# Side-chain substitutions in a minibinder for a jacalin-type lectin domain

The target is a jacalin-type lectin domain-containing protein from Pseudomonadota.

Target sequence: MKMLAGQNQMSYGGHGGDFRSIQDTGGQQVLIRSGSLIDSIQIGNIKYGGNGGGATANFQLPPDGTFTLLRMCSNKNVISYLKLICNGIIYESGETSGNGDLDFGKGVKVSFAGISSGTYIDMILFKTYF

Starting binder sequence: MLEELLRKLVEELKAIDWASEEIKKTALGEILKIVFRFSKKHGLLFAVIDVYELDGKIRVIDAFISDGEEDKILRIYFNIETYKITHEILN

Predicted complex (target, then binder):
């Protein structure tokens, strides 16, 4: 697999939606809309996902584009929950119900590397920094 | 070669008491951290390509791992009732 040479990655979520790779997120504004699921993530001027939900997280990424991922949940098809820290502030979106509860405890350093989406966020690809 | 490294990684994972109250809630995350650190230590390319559940009690991680010559899928099964790890190594 040649997804990103010399970099470690992690994908989480379902297998549907349309995939788009993401690069160079430093300094970009992130807006997450959610209800019981993650409806959309907007990074800078590019929105991934659908039109549902309400704004539940709004933050600016640091210059290197990284944040701390604390926990994710999925219902096998779409992402239902994201908990993260950016610039020392905790953001939670969605609901913890789901099959794929992935809890990192104190968290792991990641950046966005891709998103698959349709009406909701199906899958997020992260670049990892352990 | 790569398969022997992966067997060593799995032995490290199996040696941990995943039923411990300190780590059982975050066990899947700790498994991923160990795989990431092991891959970095040995100069391996690593990507988690799927994390899912079987039968309400088995959590599965599919990890792509490569040393540049060989590519493998390491499939890690974690049972949330028994806290036991099993695995498969696939092409």
């Amino acid at each position: 697999m040649k997804m990103l040479a010399g970099q470690n990655q992690m994908s989480y979520g379902g297998h549907g939606g349309d995939f788009r790779s993401i690069q160079d997120t430093g300094g970009q504004q992130v807006l997450i809309r959610s209800g019981s699921l993650i409806d959309s993530i907007q990074i800078g001027n590019i929105k991934y996902g659908g039109n549902g939900g309400g704004a539940t997280a709004n933050f600016q990424l640091p210059p290197d584009g990284t944040f701390t991922l604390l926990r994710m949940c999925s219902n096998k098809n779409v992402i239902s929950y994201l908990k993260l820290i950016c610039n020392g502030i905790i953001y939670e979106s969605g609901e913890t119900s789901g099959n794929g509860d992935l809890d990192f405890g104190k968290g792991v350093k990641v950046s966005f590397a891709g998103i698959s989406s349709g009406t909701y966020i199906d899958m997020i690809l992260f670049k990892t920094y352990f | 070669m790569l398969e022997e490294l992966l067997r060593k990684l799995v032995e490290e994972l199996k040696a941990i008491d995943w039923a411990s109250e300190e780590i059982k809630k975050t066990a899947l995350g700790e498994i991923l951290k160990i795989v990431f650190r092991f891959s970095k230590k040995h100069g391996l390319l690593f990507a988690v390509i799927d994390v899912y559940e079987l039968d309400g009690k088995i959590r599965v991680i599919d990890a792509f791992i490569s040393d540049g010559e060989e590519d493998k899928i390491l499939r890690i099964y974690f049972n949330i009732e028994t806290y036991k790890i099993t695995h498969e190594i696939l092409n």

All structures and binding outcomes described here are computed rather than measured.

## The first strand and its surroundings

In step 1, Val48→Leu/Asp50→Ser is predicted to weaken binding relative to the starting design, which remains the incumbent, or best design so far. In the binder's first strand, Val48 pairs its backbone with target Gln9 and Ser11 and rests against Met10, while Asp50 hydrogen-bonds to target His15. The variant cannot be placed reliably on the target, and either substitution could be responsible.

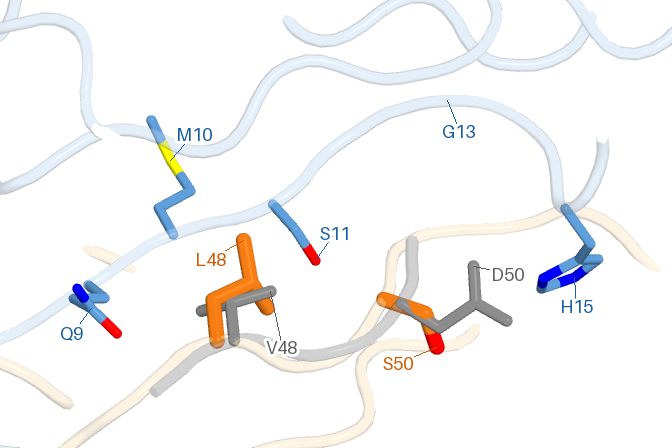
Val48→Leu/Asp50→Ser near target Gln9, Met10, Ser11 and His15, with old side chains gray, new ones orange and target residues blue. Only one of the repeated predictions is pictured each time, with dashes for its possible hydrogen bonds; some don't hold up in repeat predictions, and the text doesn't count them.

Predicted affinity after step 2, Lys40→Tyr/Phe46→Leu, stands far below that of the incumbent. Lys40, in the binder's second helix, only grazes target Phe130, and Phe46, in the first strand, makes a backbone hydrogen bond to target Asn8. With no dependable model of the new complex, the two effects cannot be separated.

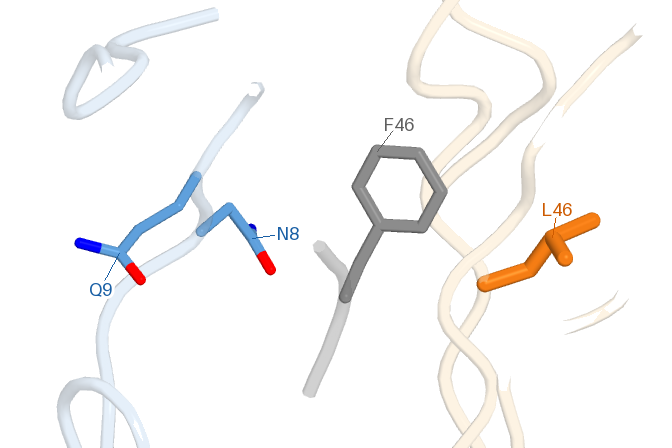
Phe46→Leu, overlaid on the incumbent's pose, beside target Asn8 and Gln9.

In step 3, the modelled interaction of the Phe46→Tyr variant loses much strength against the incumbent. Tyrosine adds only a hydroxyl and could in principle keep the backbone bond to target Asn8, yet the binder's placement becomes uncertain. There may be no room for a longer side chain.

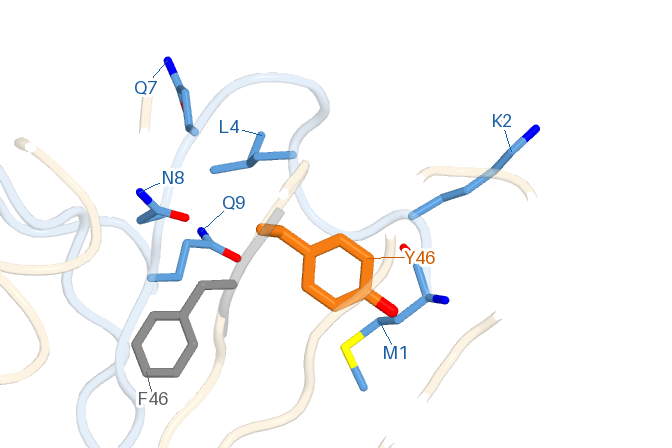
Phe46→Tyr, overlaid on the incumbent's pose, with target Leu4, Gln7, Asn8 and Gln9.

Carrying Phe46→Gln in step 4, the binder is expected to attach far less firmly. A flexible amide replaces the ring beside target Asn8, and again no clear binding arrangement emerges. Together with tyrosine, this suggests that long side chains with polar tips suit the position poorly.

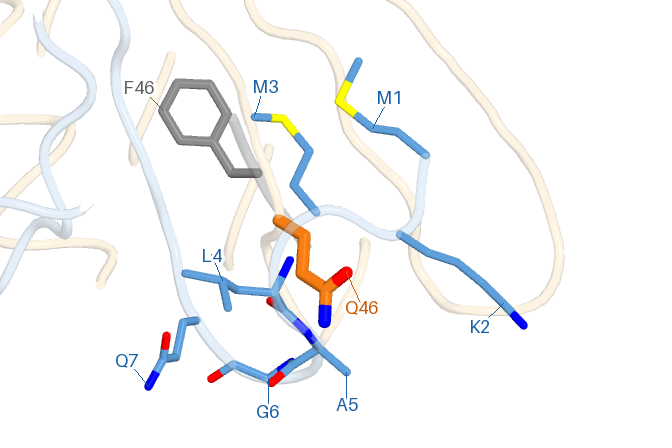
Phe46→Gln, overlaid on the incumbent's pose, alongside target Met1 through Gln7.

## The sheet beside the target's N-terminal segment

Step 5, Phe64→Gln, strengthens predicted binding and is carried forward. In the binder's second strand, Phe64 merely brushes target Met1, whereas glutamine lies against target Met3. Binder Lys33 also gains packing with target Phe104, although Val51 loses its contact with target Tyr12. A flexible, polar side chain may fit beside this loop better than a large ring with little to cover it.

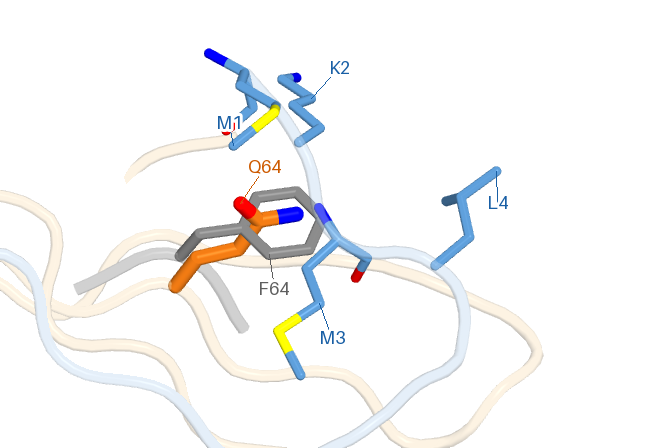
Phe64→Gln beside target Met1, Lys2, Met3 and Leu4.

Computed affinity after step 6, Phe46→Val, stands above that of the incumbent, and the substitution is kept. Phe46 at this stage makes backbone bonds to target Asn8 and Gln9; valine pairs with the main chain of Asn8. Binder Val51 regains target Tyr12, while Phe36 leaves target Thr128. Unlike leucine, tyrosine and glutamine, valine is small and β-branched, so it plausibly favors the extended backbone that strand pairing needs.

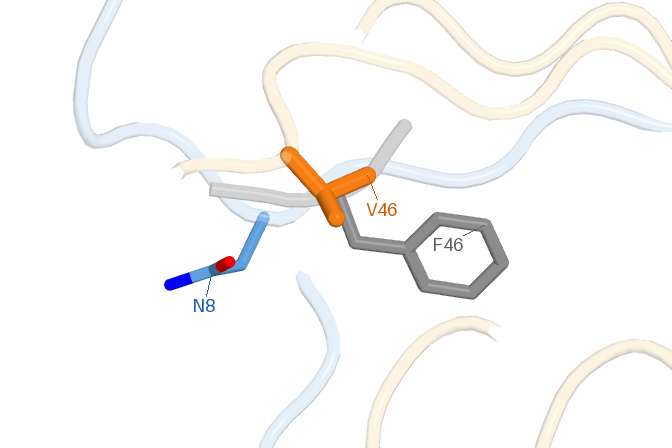
Phe46→Val next to target Asn8.

## The second helix and the flanks of the interface

In step 7, the Leu28→His variant makes a much weaker predicted interaction than the incumbent. Leu28, in the second helix, forms a hydrophobic contact with target Leu102. The variant has no trustworthy docked structure, but a flat, polar imidazole is probably a poor partner for that aliphatic side chain.

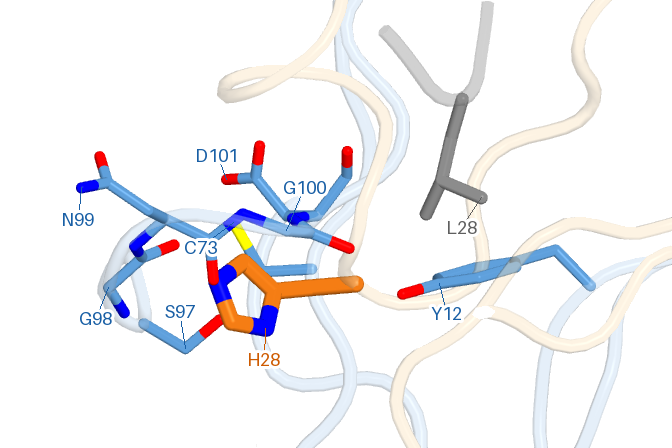
Leu28→His, overlaid on the incumbent's pose, near target Tyr12, Cys73 and Ser97 through Asp101.

With Phe36→Leu in step 8, the binder is predicted to hold the target far less firmly. From the same helix, Phe36 reaches both target Asn8 and Phe130, but leucine retains only Phe130. Binder Asp50 also loses its hydrogen bond to target His15, while Lys40 gains one to the backbone of target Phe130. The broad ring may help by bridging two separate stretches of the target chain.

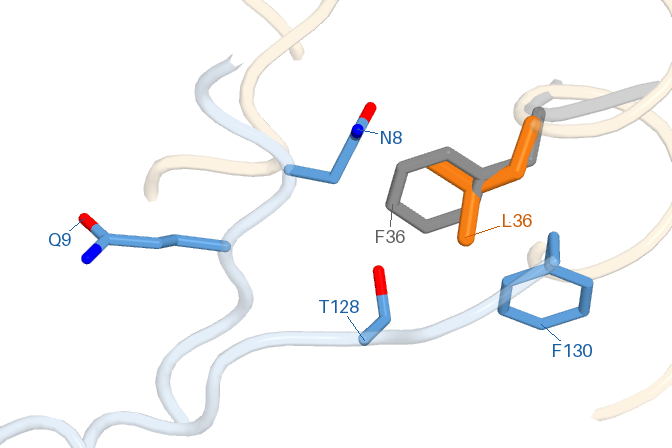
Phe36→Leu among target Asn8, Gln9, Thr128 and Phe130.

Step 9, Glu53→Lys, strengthens modelled binding and gives the new incumbent. Glu53, in the first strand, makes only glancing contact with target Lys76, and the new lysine has no steady partner, so direct contacts do not explain the gain. Charge reversal may relieve repulsion from nearby target Asp101. Elsewhere, binder Phe36 adds contacts with target Gln9 and Thr128.

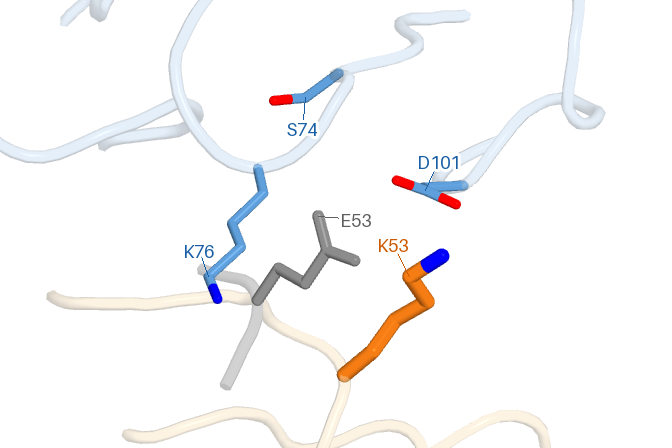
Glu53→Lys near target Ser74, Lys76 and Asp101.

After Leu32→Glu in step 10, predicted affinity falls far below the incumbent's. Leu32, in the second helix, sits against target Leu102 and Phe104. Glutamate makes no lasting contact, the binder shifts, and its Ala47 no longer packs against target Gln9. The likely cause is the cost of burying a carboxylate on a hydrophobic surface.

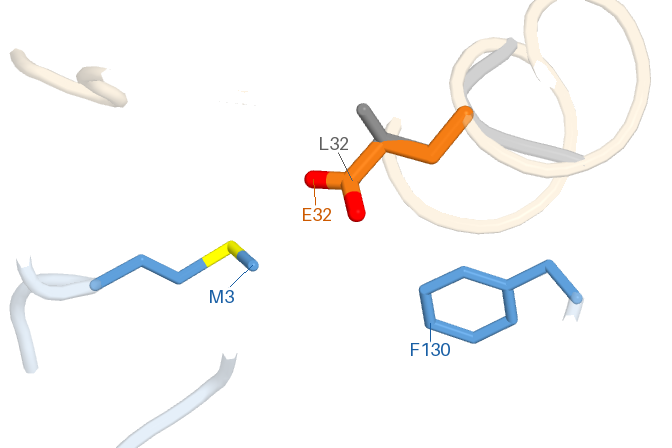
Leu32→Glu, with the old binder overlaid on the new pose, and target Met3 and Phe130.

In step 11, the computed interaction of the Thr26→His/Ser66→Tyr variant keeps roughly the strength of the incumbent, which stays in place. Histidine, in a binder loop, leans on target Asp103 as threonine does, and Tyr66 gives an unengaged second-strand position a contact with target Met3. The binder shifts, gaining backbone pairing at Val46 and Ala47 but losing helix contacts with target Gln9, Val108 and Thr128. These changes may cancel.

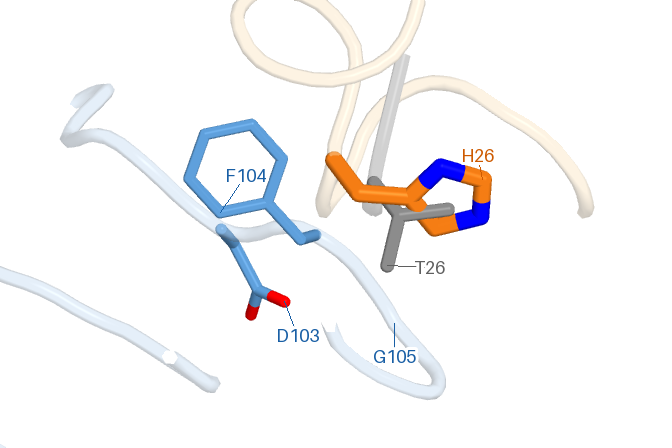
Thr26→His beside target Asp103, Phe104 and Gly105.

Carrying Phe36→Ala in step 12, the binder is expected to attach less firmly. The incumbent's ring spans target Asn8, Gln9, Thr128 and Phe130, whereas alanine touches only Phe130. The binder moves, and backbone bonds are lost at Val46 and gained at Ile49. Both smaller residues tried at position 36 do worse than phenylalanine, which argues that the ring's reach matters.

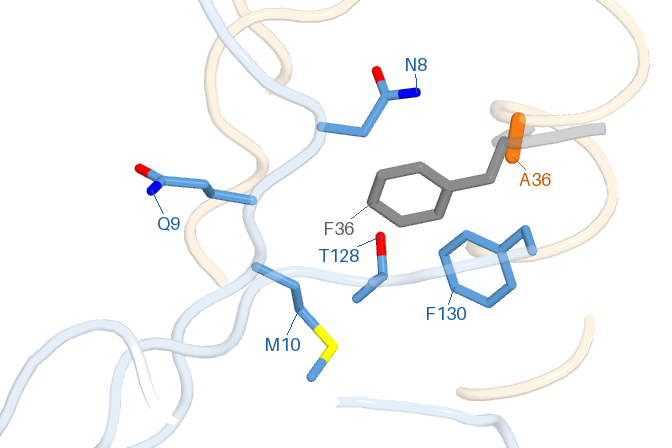
Phe36→Ala with target Asn8, Gln9, Met10, Thr128 and Phe130.

## Across the sheet and the adjoining helix

Step 13, Ile49→Asn, leaves predicted binding essentially unchanged and is not adopted. Both side chains allow this first-strand position its backbone hydrogen bond to target Ser11, and asparagine adds a contact with target Met1. The position seems to contribute mainly through its backbone.

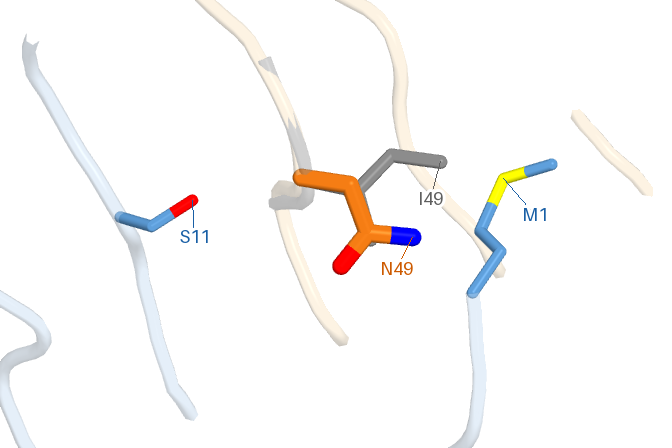
Ile49→Asn with target Met1 and Ser11.

Modelled affinity after step 14, Gln64→Tyr/Ile73→Phe, stands below that of the incumbent. Gln64, now resting against target Leu4, gives way to a tyrosine on target Met3, and binder Leu45 loses touch with target Gln7. Position 73, in the third strand, has no steady target contact before or after. The result agrees with step 5 in disfavoring a ring at 64, but Phe73 could instead disturb the binder's own packing.

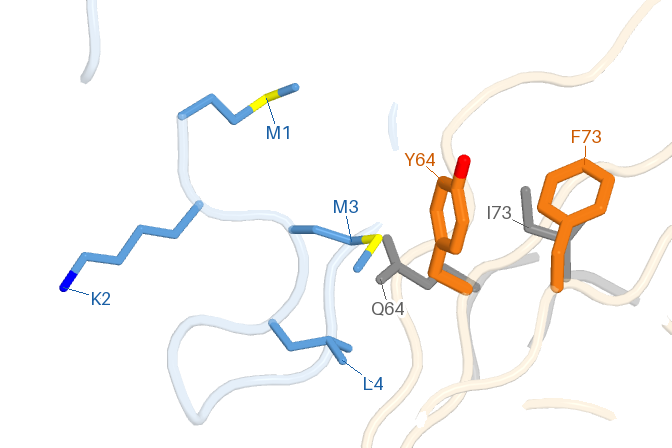
Gln64→Tyr/Ile73→Phe with target Met1 through Leu4.

In step 15, the predicted interaction of the Leu32→Val/Val48→Arg variant gains strength over the incumbent, and both substitutions are kept. The binder settles into a shifted pose. Where Leu32 meets target Leu102 and Phe104, valine meets Met10, Phe104 and Phe130, still a hydrophobic setting. Position 48 trades its backbone pairing and its contact with target Met10 for packing against target Gln9 and Leu125, probably through arginine's long aliphatic stem. Binder Leu28 and Leu45 add contacts with target Asp101 and Ala5, respectively, while Lys33 loses its hydrogen bond to target Phe104. Neither substitution is tested alone, so the gain belongs to the pair.

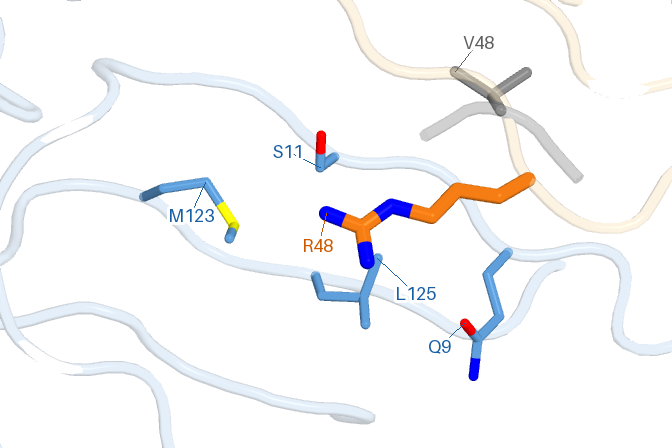
Val48→Arg, with the old binder overlaid on the new pose, near target Gln9, Ser11, Met123 and Leu125.

With Asp50→Ala/Lys53→Leu in step 16, the binder is predicted to attach far less firmly. In the incumbent's shifted pose, Asp50 hydrogen-bonds to target Ser11, while Lys53 bonds to the backbone of target Ser74 and forms a salt bridge with target Asp101. Neither nonpolar replacement can make these bonds, and the variant finds no reliable placement. Their loss is a likely cause, though each position's share is unknown.

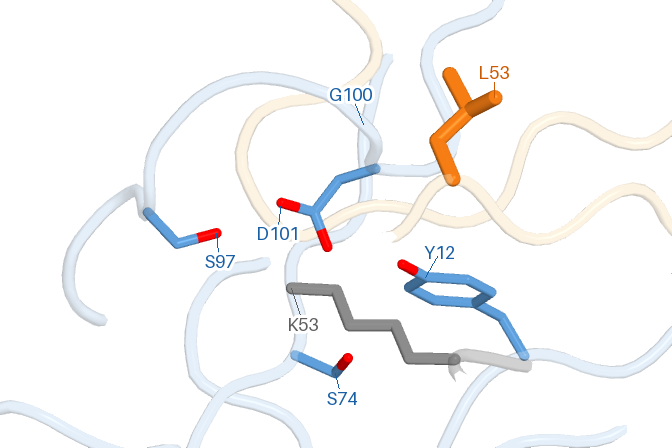
Lys53→Leu, overlaid on the incumbent's pose, near target Tyr12, Ser74 and Asp101.

Step 17, Asp71→Arg, leaves computed binding about the same, and the incumbent is retained. Asp71, in the binder's third strand, lies against target Met3; arginine has no persistent partner, and binder Val46 loses its backbone pairing with target Gly6. Tolerance of a charge reversal suggests that the position is peripheral.

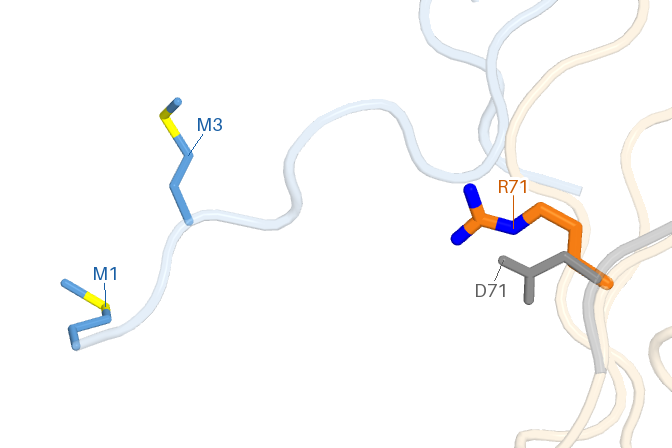
Binder Asp71→Arg with target Met1 and Met3.

## What the target wants from a binder

The best design of the series carries Leu32→Val/Phe46→Val/Val48→Arg/Glu53→Lys/Phe64→Gln. Its predicted binding is far better than that of the start, and its interface is modelled with confidence.

Final binder sequence: MLEELLRKLVEELKAIDWASEEIKKTALGEIVKIVFRFSKKHGLLVARIDVYKLDGKIRVIDAQISDGEEDKILRIYFNIETYKITHEILN

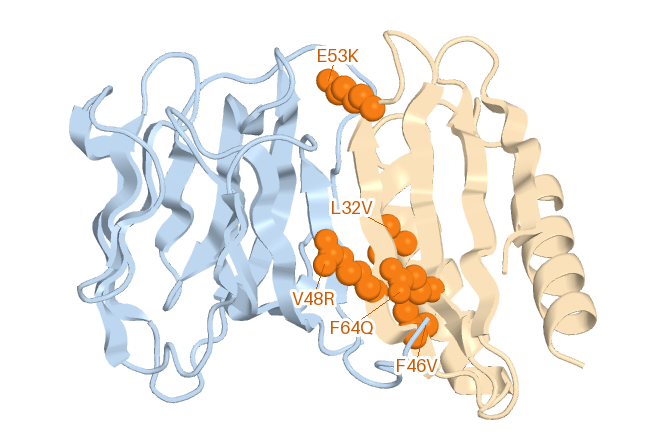
The whole final complex, with the target pale blue, the binder pale orange and side chains that differ from the start as orange spheres.

The predictions favor a binder whose first strand pairs its backbone with the target between Gly6 and Ser11. Along that strand they prefer compact, β-branched valine at 46, and lysine over glutamate at 53, near target Asp101. Hydrogen-bonding aspartate is retained at 50, although it is only ever replaced alongside another residue. Arginine at 48 is favored in combination with valine at 32.

On the second helix, the models favor hydrophobic side chains facing target Met10, Leu102, Phe104 and Phe130: leucine at 28, an aliphatic residue at 32 and phenylalanine at 36. Glutamine is preferred to phenylalanine at binder position 64, while 49 and 71 tolerate the changes tried. The predictions advise against tyrosine or glutamine at 46, histidine at 28, a negative charge at 32, a smaller side chain at 36, and removing the polar groups from 50 and 53 together.